# Antibody Fv substitutions against a Burkholderiales DUF4145 domain-containing protein

Target sequence: MSAPTEKWENLLTPAVMQGKFISASLYITAYDLLKESIVGRIRSFYMVGFEENGEIVDERYEKIVASRNRSILYASLDWLRENEVIDESDCKAFERIRKTRNLMAHELLAIVTVDRESDHIARFEELFSLLKKSKSGG

Starting Fv: VH: QVQLKQSGAELVRPGASVKLSCKASGYTFTDDPINWLKKRPGQGLEWIARINPRVDYVYYNENFKDKATLTAEKSSSNVYMQLSSLTSEDSAVYFCARLTQDEDNPFISLMDVWGTGTTVTVSS VL: DIVMTQSQKFMSTSGGDRVSITCKTSQNREYNMAWFQQKPGQSPKLLIYSASTRYTGVSDRFTGSGSGTEFIFTISYAQSEDLADYFCHQLYATKSTFGAGTKLELK

The site was a largely helical surface spanning target Glu62 to Arg98, with a loop at Asn69 and Arg70. Binder residues are marked VH or VL and numbered sequentially along each chain; unmarked residues are the target's. All structures and binding outcomes were computed predictions, not experimental findings. Each candidate was built on and compared with the template, the best design so far.

## VL N28L, R29N and A93S

Carrying these substitutions, the binder formed a predicted interaction about as strong as the template's, and the template stayed. In CDR-L1, VL Leu28 still touched Glu88, but VL Asn29 gave up a salt bridge to it. In CDR-L3, VL Ser93 added hydrogen bonds to Arg68, Asp78 and Glu82, possibly offsetting that loss.

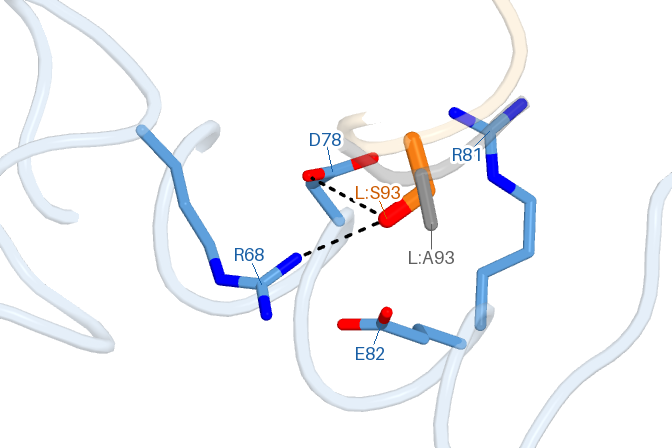
VL A93S is shown near Arg68, Asp78 and Glu82, with the old side chain gray, the new orange and target residues blue. Throughout, dashed lines are the polar contacts of just the one model drawn; only those that persist from model to model count as bonds in the text.

## VH N52Q and Y57D, VL E30D

Once these substitutions were introduced, the modelled interaction weakened sharply. In the template, CDR-H2 residues VH Asn52 and VH Tyr57 met the Ser67 backbone and Lys63, respectively, while VL Glu30 paired with Lys92. The candidate could not be placed reliably, leaving the cause unresolved.

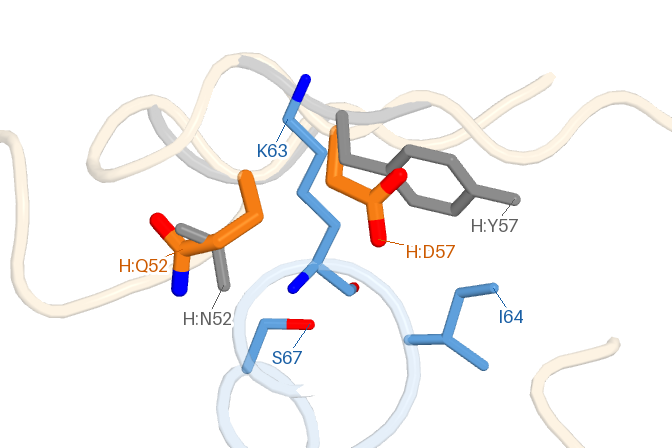
VH Y57D and N52Q are overlaid on the template's pose near Lys63, Ile64 and Ser67.

## VH Y57F and F107D, VL N32D and A93G

In predicted binding, this set made the candidate far inferior to the template. No dependable pose emerged. VH Phe107 in CDR-H3 had rested against Tyr74, Leu77, Cys91 and Glu95, a partly nonpolar patch that plausibly disfavored aspartate, though the other substitutions may have contributed.

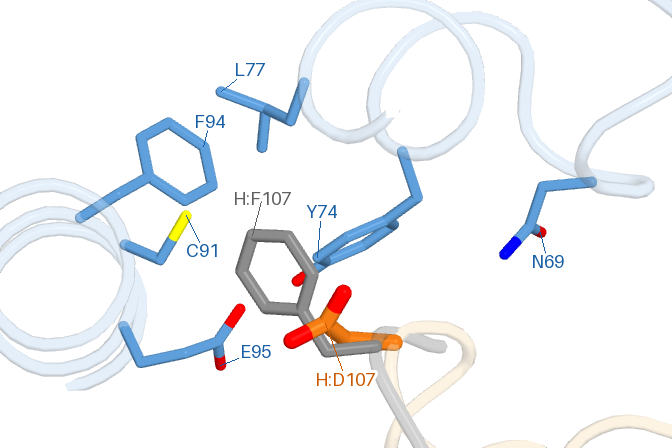
VH F107D is shown with Tyr74, Leu77, Cys91 and Phe94.

## VH Y59D and Q101S, VL R29Q

This candidate was predicted to underperform the template badly. VH Tyr59 had hydrogen-bonded to the Ile64 backbone, VH Gln101 to Asn69 and Arg70, and VL Arg29 had paired with Glu88. Shorter side chains may have fallen out of reach, but the new geometry was uncertain.

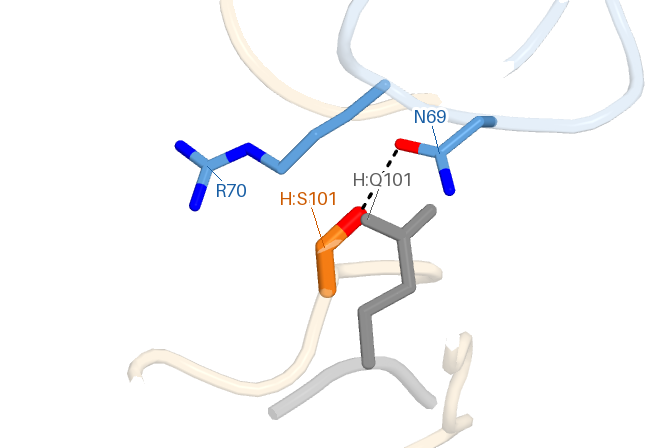
VH Q101S appears beside Asn69 and Arg70.

## VL N28G, R29E and T94W

Carrying these substitutions, the binder formed a weaker modelled interaction than the template. VL Glu29 turned a like-charge encounter with Arg81 into a salt bridge but surrendered the bridge to Glu88, which VL Gly28 only grazed. VL Trp94 gained contacts with Arg68 and Asp78, while VH Tyr59 lost its Ile64 hydrogen bond. The losses apparently outweighed the gains.

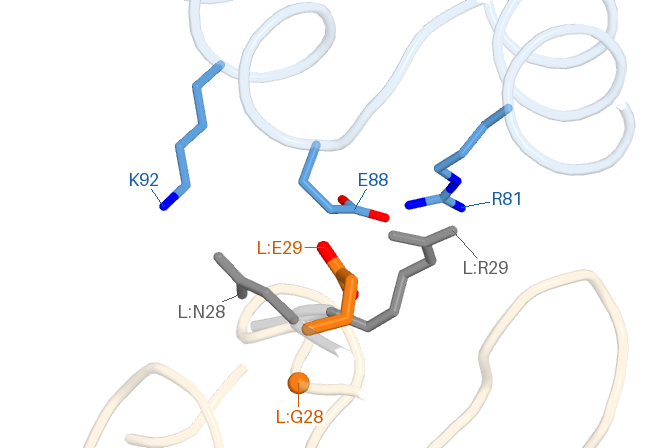
VL R29E and N28G are shown with Arg81, Glu88 and Lys92.

## VH Q101E and P106G, VL Y31F

Once these were introduced, the predicted interaction strengthened, and the candidate became the template. VH Glu101 traded a hydrogen bond to Asn69 for a salt bridge with Arg70. VH Gly106 kept the backbone bond to Asn69 without proline's packing on Tyr74, and VL Phe31 extended its packing from Lys92 to Glu88 and Cys91. VH Asp104 also gained a salt bridge with Arg98. Better charge pairing may have helped, though no substitution was isolated.

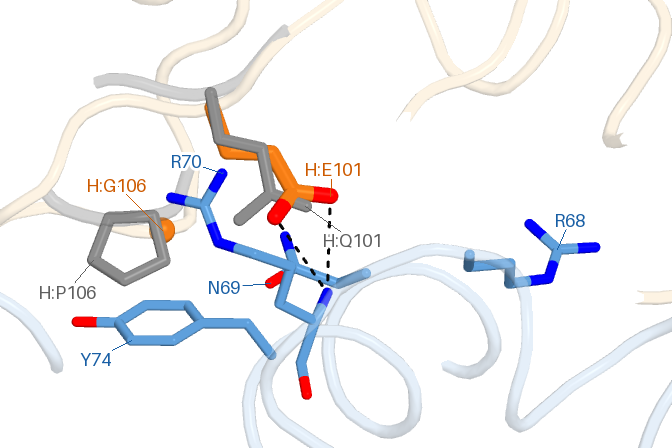
VH Q101E and P106G appear with Asn69, Arg70 and Tyr74.

## VH V55I, D102S and N105G, VL E30I

For binding, this set was expected to leave the candidate far inferior to the new template. Previously, VH Val55 touched Lys63 and Ser67, VH Asn105 touched Glu95, VH Asp102 had no stable partner, and VL Glu30 paired with Lys92. Without a trustworthy pose, the decline remained unexplained.

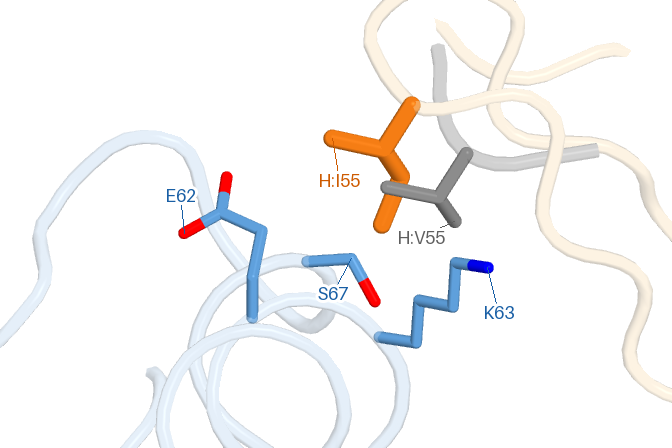
VH V55I is shown with Glu62, Lys63 and Ser67.

## VH N52Y and N105W, VL E30D and Y92L

This candidate greatly underperformed the template in predicted binding. Bulky aromatics replaced the asparagines beside Ser67 and Glu95, the acid facing Lys92 was shortened, and a ring near Arg81 was removed. Crowding was plausible, but the placement was too uncertain to tell.

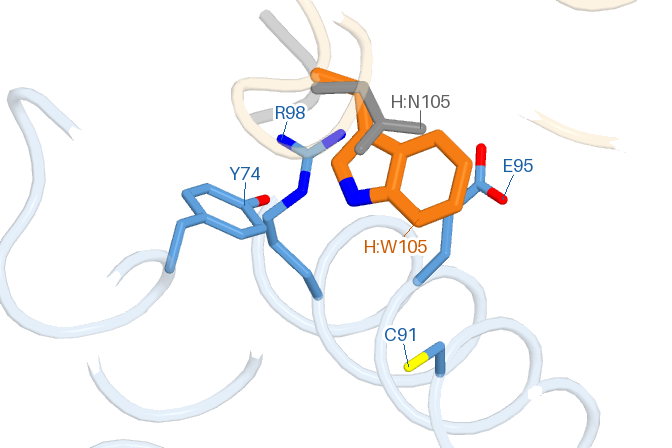
VH N105W appears with Tyr74, Glu95 and Arg98.

## VH N105H, VL Y92D and A93S

With these substitutions, the computed interaction was weaker than the template's. VH His105 lost the packing on Glu95, VL Asp92 lost a glancing contact with Arg81, and the VH Asp104 salt bridge to Arg98 disappeared. A VL Ser93 hydrogen bond to Asp78 and added CDR-L1 contacts apparently did not compensate.

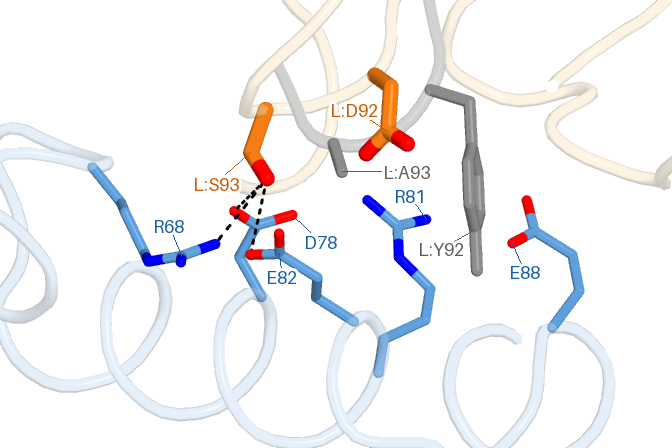
VL A93S and Y92D are shown with Asp78, Arg81 and Glu82.

## VH R54Y and F107W, VL F31Y and Y92R

Once this set was introduced, the predicted interaction weakened greatly, with no reliable pose. The substitutions removed the VH Arg54 charge that paired with Glu62, enlarged both rings touching Cys91, and put a positive charge near Arg81. Any of these could have hurt.

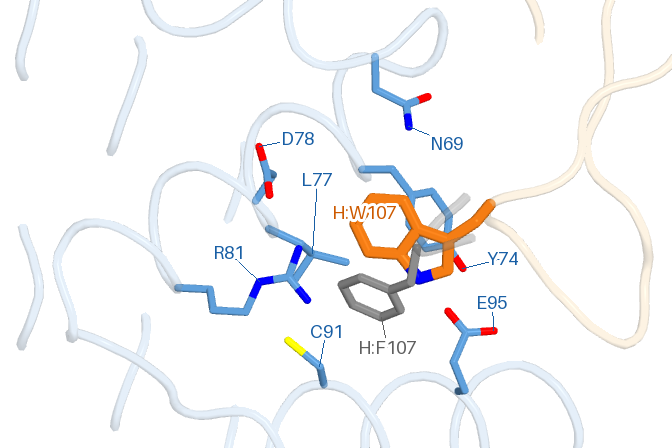
VH F107W appears with Tyr74, Leu77 and Cys91.

## VH E101D and N105A, VL Y92I

In modelled binding, these substitutions made the candidate far inferior to the template. Its geometry was unresolved. VH Asp101 kept the charge but may have lacked the reach to Arg70, while the other substitutions altered side chains that had touched Glu95 and grazed Arg81.

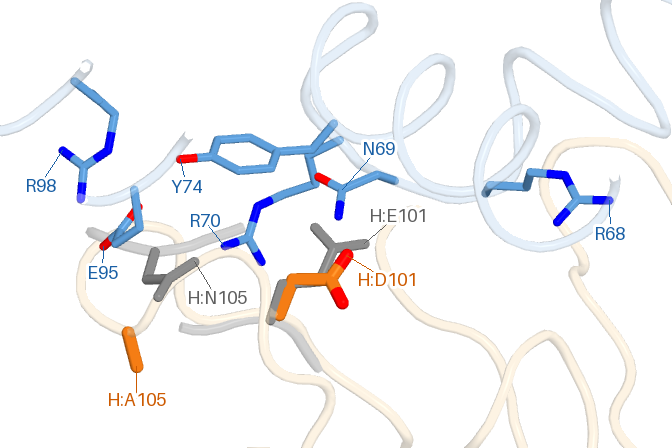
VH E101D and N105A are overlaid on the template's pose near Asn69, Arg70 and Glu95.

## VH N52S, VL F31Y, L91V and A93G

This candidate roughly matched the template in predicted binding and was not kept. VH Ser52 lost the Ser67 backbone bond, VL Tyr31 packed only on Lys92, VL Gly93 merely brushed Glu82, and VL position 91 remained without a steady partner. New contacts, including VH Asp31 with Arg70 and VH Arg54 with Ala66, perhaps compensated.

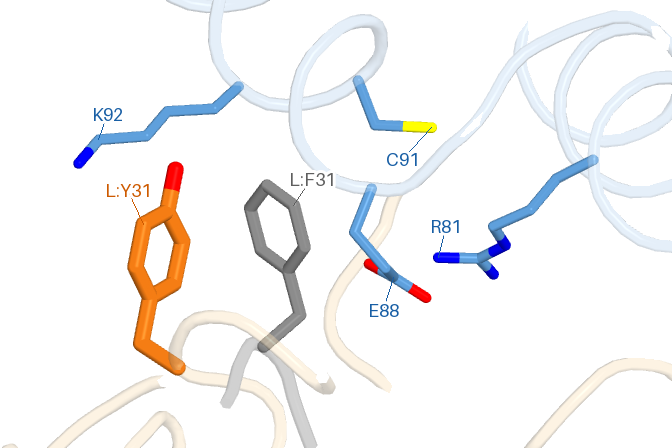
VL F31Y is shown with Glu88, Cys91 and Lys92.

## VH D32Y and N52A, VL N28K and A93G

Carrying these substitutions, the binder formed a stronger predicted interaction than the template and replaced it. In CDR-H1, VH Tyr32 exchanged a salt bridge with Arg70 for hydrogen bonding and packing, a common pairing of tyrosine with arginine. VH Ala52, VL Lys28 and VL Gly93 only skimmed the target. VH Tyr59 gained hydrogen bonds to Ser67 and the Lys63 backbone, while VL Glu30 lost its Lys92 salt bridge. Individual contributions could not be separated.

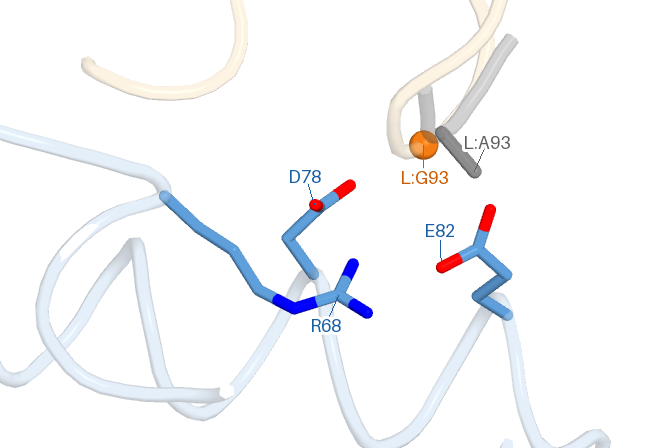
VL A93G appears with Arg68, Asp78 and Glu82.

## VH N105Y and F107L, VL Y92R and T94Y

Once these were introduced, the modelled interaction weakened sharply. VH Tyr105 spread from Glu95 onto Tyr74 and Phe94, while VH Leu107 lost Phe94 and Glu95. VL Arg92 gave up packing on Arg81 and Glu88, and VL Tyr94 traded Glu82 hydrogen bonds for contacts with Ile64 and Arg68. VH Thr100 and VH Glu101 also lost hydrogen bonds to Arg70, suggesting that local gains came at the expense of the wider fit.

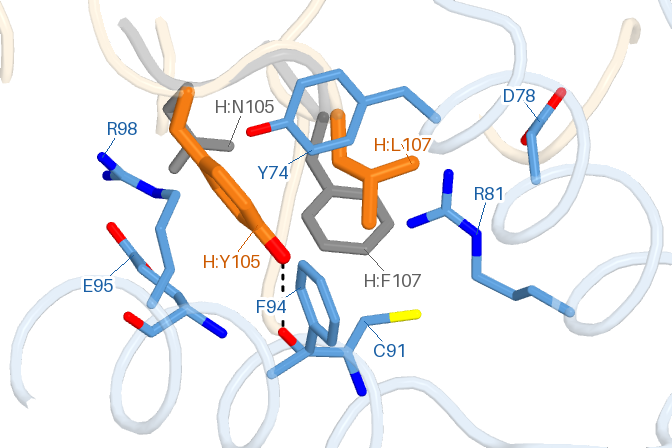
VH F107L and N105Y are shown with Tyr74, Phe94 and Glu95.

## The resulting design

The best design combined VH D32Y, N52A, Q101E and P106G with VL N28K, Y31F and A93G. It was predicted to bind far better than the start, with a confidently modelled interface.

Final Fv: VH: QVQLKQSGAELVRPGASVKLSCKASGYTFTDYPINWLKKRPGQGLEWIARIAPRVDYVYYNENFKDKATLTAEKSSSNVYMQLSSLTSEDSAVYFCARLTEDEDNGFISLMDVWGTGTTVTVSS VL: DIVMTQSQKFMSTSGGDRVSITCKTSQKREFNMAWFQQKPGQSPKLLIYSASTRYTGVSDRFTGSGSGTEFIFTISYAQSEDLADYFCHQLYGTKSTFGAGTKLELK

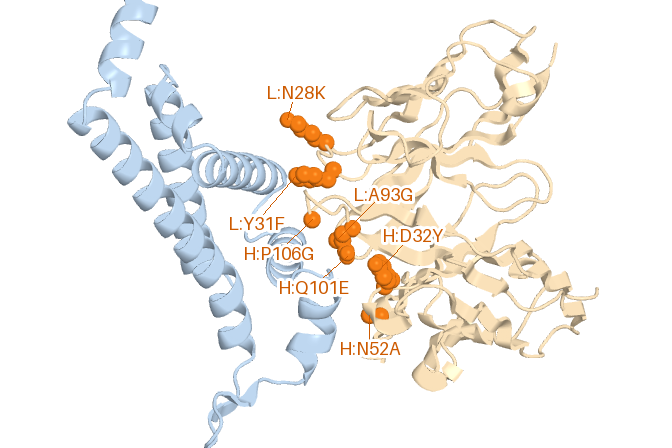
The whole complex shows the target in pale blue, the binder in pale orange and side chains changed from the start as orange spheres.

## What the predictions favored

Because substitutions always came in groups, these preferences were inferred. The predictions favored surrounding Arg70 with an aromatic ring, a hydroxyl and a long acid: VH Tyr32, VH Thr100 and VH Glu101. VH Phe107 covered the patch around Tyr74, Leu77, Cys91 and Phe94, with VL Phe31 also meeting Cys91. Complementary charges joined VH Arg54 to Glu62 and VH Asp104 to Arg98. VH Tyr57 and VH Tyr59 engaged Lys63 and Ile64, while VL Glu30, VL Tyr92 and VL Thr94 supplied packing and hydrogen bonds from Arg81 to Lys92.

Small side chains were tolerated at VH 52 and VL 93. The predictions argued against enlarging VH 52 beyond asparagine, shortening VH 101, or replacing VH Asn105, VH Phe107, VL Glu30 or VL Tyr92, since every candidate that did so fared worse.